Reshaping a nanobody against a DUF982 protein

Our target is a DUF982 domain-containing protein from Mesorhizobium, or possibly one domain of it, and our binder is a 117-residue nanobody.

Target sequence: MTLARCRKVARPTGAHHGPSNLHPSSARLPPTHWFSPPVPVSGEQTGMTHMVNTVEAASEHLLQWTKRGPKWNQAVRACMAALADQATPQEVRRCFRLAAMEEGKLVGAAEKA

Starting nanobody: QVQLVESGGGLVQPGGSLRLSCAASRSISDALVTGWYRQAPGKERESVASHLLVGIIYYADSVKGRFTISRDNAKNTVYLQMNSLKPEDTAVYYCTTLLPDEEPQSWGQGTQVTVSS

Backbone model:
Amino acid sequence: MTLARCRKVARPTGAHHGPSNLHPSSARLPPTHWFSPPVPVSGEQTGMTHMVNTVEAASEHLLQWTKRGPKWNQAVRACMAALADQATPQEVRRCFRLAAMEEGKLVGAAEKA
Amino acid sequence: QVQLVESGGGLVQPGGSLRLSCAASRSISDALVTGWYRQAPGKERESVASHLLVGIIYYADSVKGRFTISRDNAKNTVYLQMNSLKPEDTAVYYCTTLLPDEEPQSWGQGTQVTVSS
Repeated sequence: MTLARCRKVARPTGAHHGPSNLHPSSARLPPTHWFSPPVPVSGEQTGMTHMVNTVEAASEHLLQWTKRGPKWNQAVRACMAALADQATPQEVRRCFRLAAMEEGKLVGAAEKA
Repeated sequence: QVQLVESGGGLVQPGGSLRLSCAASRSISDALVTGWYRQAPGKERESVASHLLVGIIYYADSVKGRFTISRDNAKNTVYLQMNSLKPEDTAVYYCTTLLPDEEPQSWGQGTQVTVSS
């Protein structure tokens, strides 16, 4: 298991109400796996930024990507663990951000570094 | 390393259907990711459909509602059902898998799909 290197939960939760857009009244689904702050990633269109804040959304972005290097592998494993409630969403956030950087999809990282 | 062999490509008229198959040389029941990529001439490779083992499925916007990924673990085979085909779907289609004990993910040799108007 290589998940531990990405498992640091780095931040306290703010006054975040979870999915503020939709109430569960539309479906009785397992809770969405939220993390904060969102990870900004570029989409298929140049200049489009997606603010990724759930394990489910992170998984969809990972499956969209094409380079799929070592950090991508770690992030996929983290997502699987979190969806099985065996890791936290914050651990996924850390791994996902590293994978986005590796894929060249992380918005803003190179400018600040 | 698992070997993947795609089949089922060919020439089809717009609006037609094809089913791609991807035979794996070993069990893929525990594959972390299975999926299909495509690459058209002069274009970048794109992820068409992928399945994460725990049930999350990604489809590219351009194929949603028309393509369906599935698999038969007993036959070690992944499928891509392609309906309502368009000329824009013309590409070489590649099967991919990521097994728990393998890195990097494995690729097939590809199968040509041509949709001529």

Numbering runs sequentially along each chain, with no antibody scheme. Nothing here is measured at the bench: every structure is computed, and every outcome is a prediction of interface quality.

The site consists of helical stretches of the target joined by a loop carrying W65, T66 and R68. The helices offer hydrophobic L63, W72, V76, M80 and L83 among polar residues such as Q64, N73 and R77. The nanobody meets them with its three CDR loops and part of its framework. Each design alters the reference, meaning the top-ranked sequence up to that point, beginning with the starting nanobody.

Design 1. We begin with S50D, I56Q and L98I, which are predicted to bind far worse. In CDR2, D50 turns serine's hydrogen bond with target R68 into a salt bridge, but Q56 hardly reaches the helix where isoleucine lay against target E56 and S59. In CDR3, I98 keeps target W72 and trades N73 for R77. Binder V33 also loses target L63 and W72, so the salt bridge may come at the cost of hydrophobic fit.

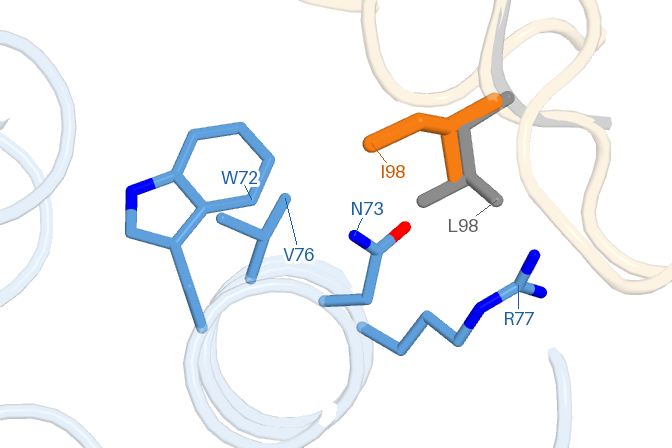
L98I near target W72, N73, V76 and R77, with the old binder laid onto the new pose, the old side chain gray, the new one orange and target residues blue. These views use one predicted model apiece and draw its polar contacts as dashes; a bond that most other predictions lack is treated as absent in the text.

Design 2. With Y58F and L98E, the modelled interface deteriorates. F58 in CDR2 still rests against target L63 and Q64, but lacks the hydroxyl that bonded to target E44. E98 keeps target W72, loses N73 and, like binder E103, forms a salt bridge with target R77. Either the missing hydroxyl or a charge beside the tryptophan could outweigh these new pairings.

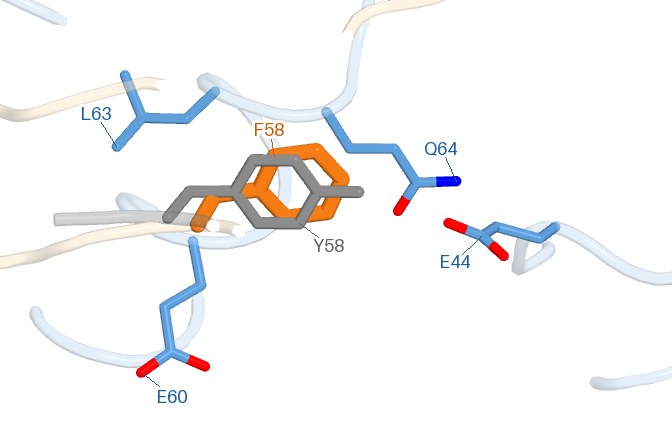
Y58F beside target E44, E60, L63 and Q64.

Design 3. The pair S50T and L98I scores far below the reference. T50 stays against target L63 without serine's bond to R68, while I98 retains target W72 but not N73. As in design 1, binder V33 comes away from target L63 and W72. Both new residues branch close to the backbone, which may be awkward here, though we cannot separate their effects.

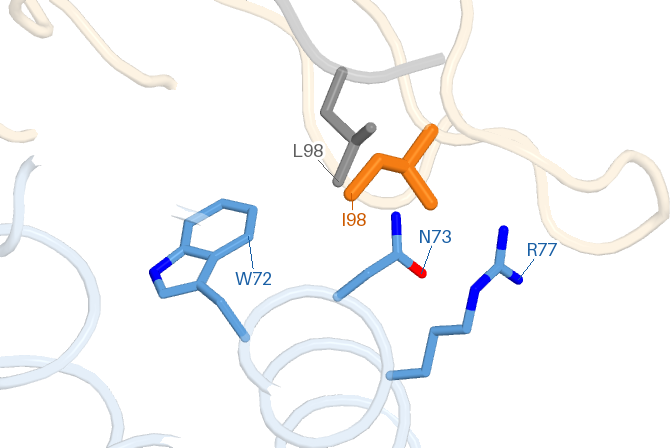
L98I with target W72, N73 and R77.

Design 4. S50Y with Y58D is strongly disfavored by the calculation. The model cannot place this binder reliably, so we have no new contacts to read. Both original residues touch target L63. Plausibly, a ring is too large for serine's space, while aspartate puts charge where an aromatic side chain covered the leucine.

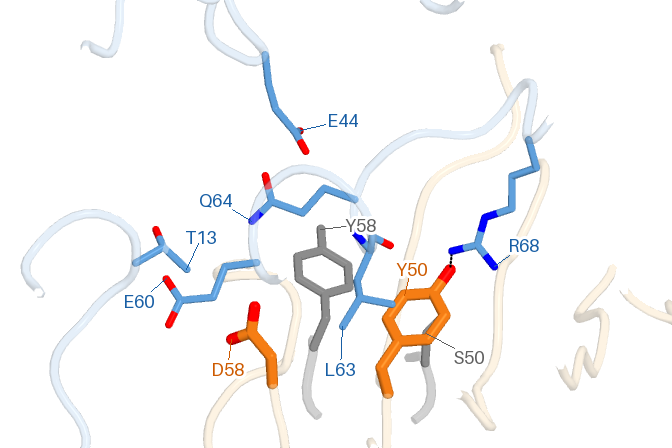
Y58D and S50Y, with target E44, E60, L63, Q64 and R68.

Design 5. Next come L52F and L53W in CDR2, which are expected to reduce affinity. L52 touched target M80, whereas F52 spreads across target S59, L63, V76, C79, M80 and L83. W53 keeps leucine's contact with target M80, but binder V54 loses its own. The broader contact does not explain the decline, although two added rings might crowd the loop.

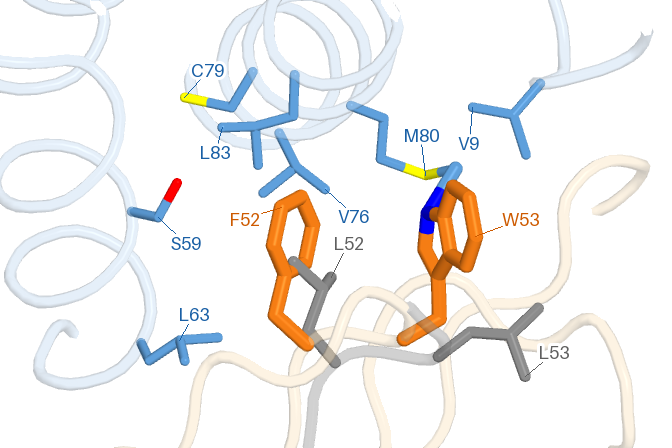
L52F and L53W among target S59, L63, V76, C79, M80 and L83.

Design 6. Combining L32P, I56T and P100G, we get a design predicted to bind much worse. P32 in CDR1 keeps target M80 but gives up R77. T56 adds a hydrogen bond to target S59, and the backbone bond from binder position 100 moves from target R77 to N73. Binder D101 gains a salt bridge with target R77. Adding one proline and removing another may disturb the loop shapes more than these bonds can repay.

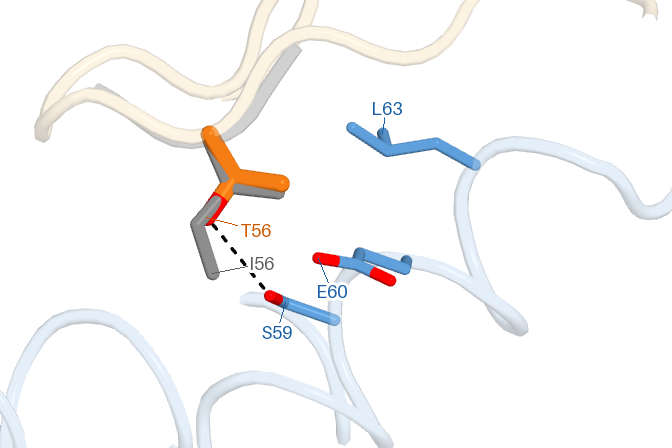
I56T near target S59, E60 and L63, with the old binder laid onto the new pose.

Design 7. Now take E102Q, P104R and Q105E, all in CDR3: the modelled interface improves. E102 only grazed target R77, whereas Q102 makes backbone hydrogen bonds to target N73 and R77. E105 turns glutamine's hydrogen bond with target R68 into a salt bridge. Position 104 has no lasting target contact before or after. Better anchoring of CDR3 is a reasonable reading, with the credit shared, and all three changes enter the reference.

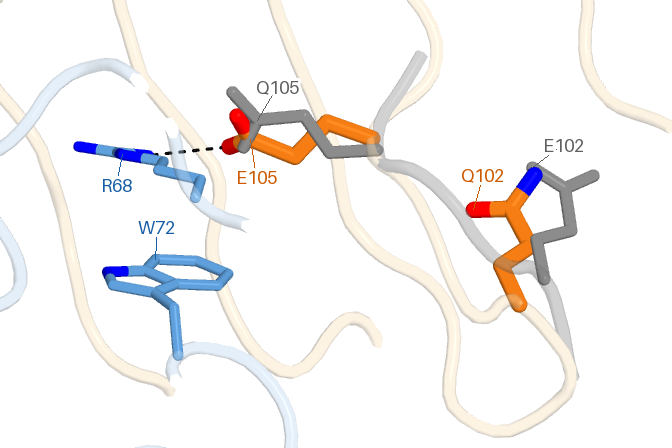
Q105E and E102Q, with target R68 and W72.

Design 8. S50K together with L52Y scores far below this new reference. No dependable binding arrangement emerges. Serine sat against target L63 and bonded to R68, so lysine would bring length and positive charge close to an arginine. Tyrosine would add bulk and a hydroxyl where leucine met target M80. Either could be responsible.

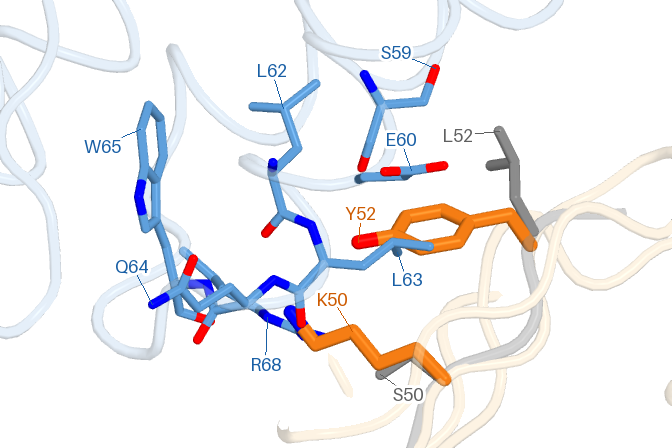
L52Y and S50K near target S59, E60, L63, Q64 and R68, with the variant laid onto the earlier design's pose.

Design 9. The calculation strongly disfavors L53D, Y58R and L98F. D53 still touches target M80, R58 keeps target L63 and Q64 while adding a hydrogen bond to the latter, and F98 reaches beyond target W72 to N73 and V76. These contacts alone do not account for the drop. One possibility is the cost of stripping water from two new charges beside hydrophobic side chains.

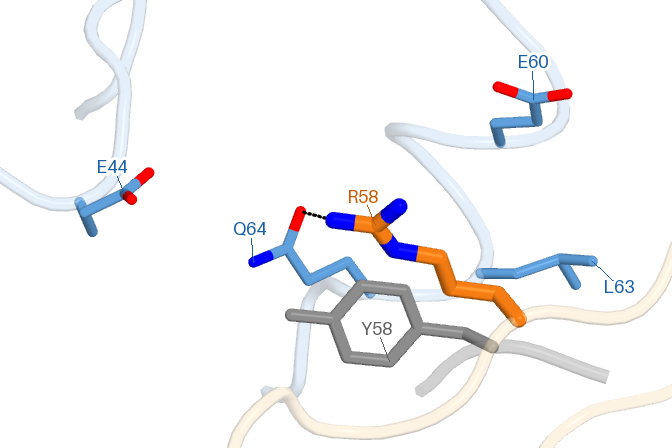
Y58R beside target E44, E60, L63 and Q64.

Design 10. S50R, L98V and L99Y are expected to reduce affinity sharply. The binder's placement becomes uncertain, leaving us to reason from the old contacts. Arginine at position 50 could crowd target L63 and repel R68. Valine has less reach than the leucine that met target W72, and tyrosine enlarges a residue that only brushed target R77.

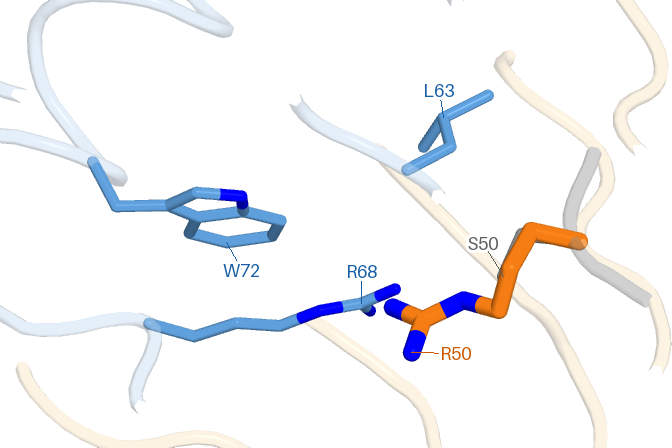
S50R near target L63, R68 and W72, with the variant laid onto the earlier design's pose.

Design 11. With S50R and L52Q, the modelled interface deteriorates severely. Again we have no trustworthy complex. Glutamine makes the contact with target M80 polar, and arginine would introduce a long, charged side chain near target L63 and R68. Position 50 looks restrictive, but it has never changed alone.

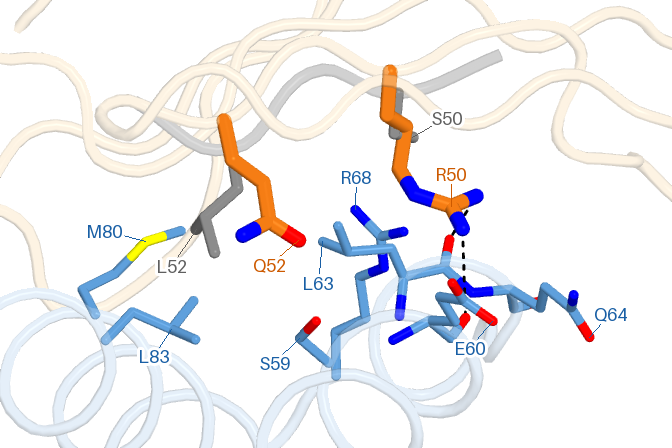
L52Q and S50R, with target L63, R68, M80 and L83.

Design 12. L53T paired with L99G is predicted to bind better. T53 only skims target M80, which leucine lay against, and G99 remains as marginal to target R77 as L99 was. No new contact explains the gain. Removing two bulky side chains may let CDR2 and CDR3 settle more comfortably. Both changes are carried forward.

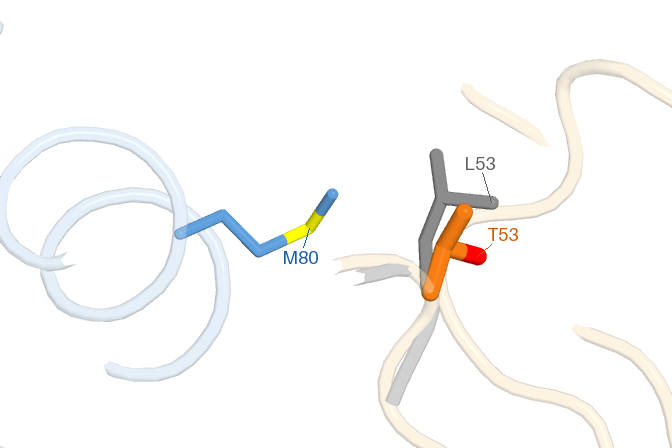
L53T next to target M80.

Design 13. Here we have E103D and E105D, which score below the reference. D103 keeps the backbone bond to target N73, and D105 keeps the salt bridge with target R68. Elsewhere, binder S50 loses its bond to target R68, and binder Q102 its backbone bond to target N73. Since the charges are unchanged, the shorter reach of aspartate may be shifting CDR3.

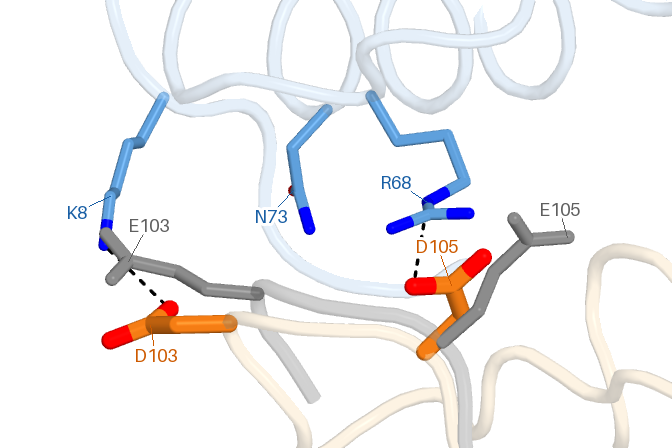
E103D and E105D with target K8, R68 and N73, the old binder laid onto the new pose.

Design 14. The changes L32I and V54P are expected to enhance affinity. I32 keeps target R77 and M80, and P54 keeps target M80 and L83. The differences lie nearby: binder V33 gains target W72 and V76, and binder L52 moves from target M80 to L63. These more constrained residues may seat the loops better on the hydrophobic surface. Binder S50 loses its bond to target R68 here too, so that bond appears dispensable. This becomes our reference.

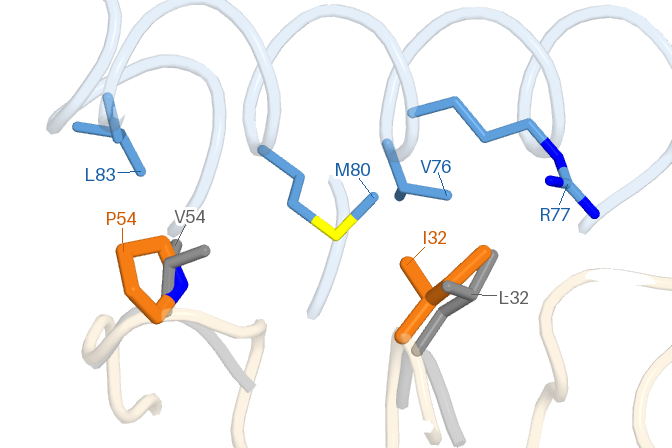
L32I and V54P beside target V76, R77, M80 and L83.

Design 15. For H51Y, Y58F and L98W, the prediction is much worse binding. Y51, like histidine, scarcely meets target L63, and F58 preserves the contacts with target L63 and Q64. W98 extends from target W72 to N73 and V76, while binder V33 and L52 both lose V76 and binder I32 loses target R77. The large ring may be displacing its neighbors, though the other changes could contribute.

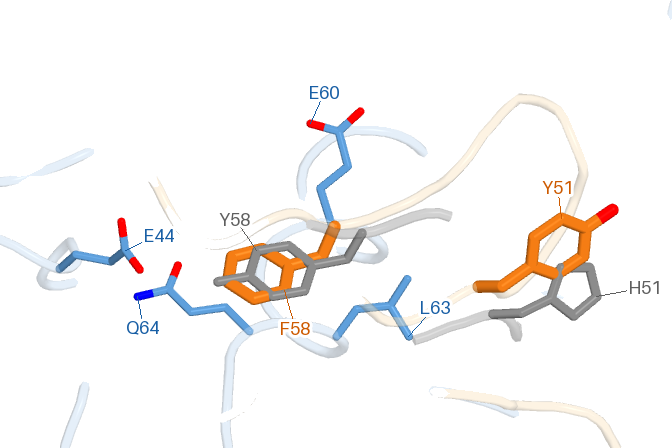
Y58F and H51Y, with target E44, E60, L63 and Q64.

Design 16. L52R, Y58A and L98Y score far below the reference. The calculation offers no reliable docking. Arginine would carry charge into leucine's place against target L63 and V76, alanine removes the ring covering target L63 and Q64, and tyrosine adds bulk at target W72. Each could plausibly disrupt the hydrophobic center.

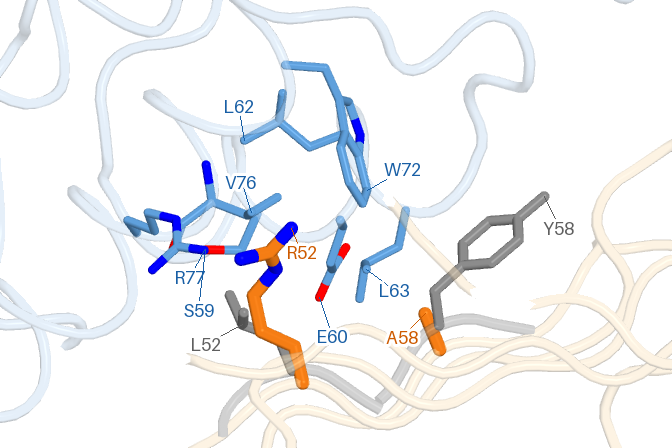
L52R and Y58A near target L63, W72 and V76, with the variant laid onto the earlier design's pose.

Design 17. The combination of L52P and Y58H is heavily disfavored by the calculation. The binding geometry is again unresolved. Proline could bend CDR2 and withdraw leucine's contact with target L63 and V76, while histidine offers target L63 and Q64 a smaller, more polar ring.

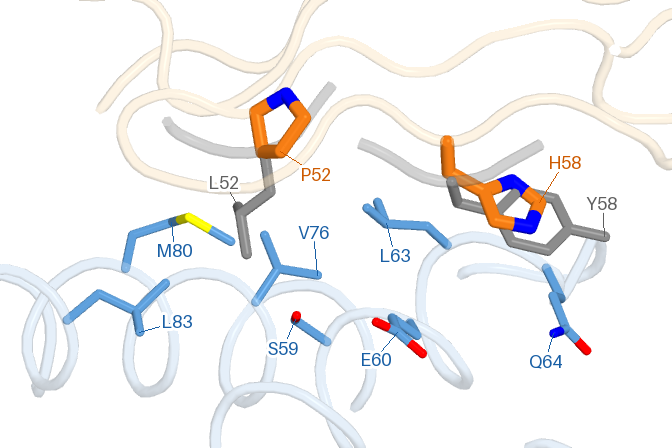
L52P and Y58H, with target L63, Q64, V76 and M80.

Our best design overall is design 14, which carries L32I, L53T, V54P, L99G, E102Q, P104R and Q105E. It scores far above the starting nanobody, and its interface is modelled with confidence.

Final sequence: QVQLVESGGGLVQPGGSLRLSCAASRSISDAIVTGWYRQAPGKERESVASHLTPGIIYYADSVKGRFTISRDNAKNTVYLQMNSLKPEDTAVYYCTTLGPDQERESWGQGTQVTVSS

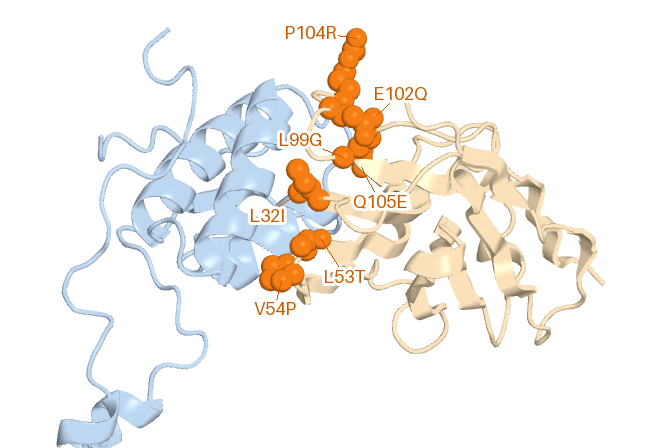
The whole final complex, with the target pale blue, the binder pale orange and the side chains that differ from the start as orange spheres.

So what does this target want? The predictions favor moderately sized hydrophobic side chains over its helices: binder V33 and L52 against target L63 and V76, binder L98 against target W72, and binder I32 and P54 against target M80. Binder I56 reaches target E56, S59 and L83, and Y58 covers target L63 and Q64. They also favor a small serine at binder position 50, with threonine at 53 and glycine at 99.

Around this center, the calculation favors polar anchors. Binder E105 pairs with target R68, while binder P100, Q102 and E103 make backbone bonds in the region of target N73 and R77. In the framework, Y37 bonds to target R68, R45 to the backbone of target T66, and S47 to that of target L63.

The predictions argue against enlarging binder position 50, putting rings or charges at 52 or 98, replacing Y58, and shortening the glutamates at 103 and 105 together. Because changes always came in groups, these are patterns rather than verdicts on single residues. An extra contact or salt bridge is no guarantee of a better predicted interface, and the favored designs add their polar bonds while keeping the hydrophobic center intact.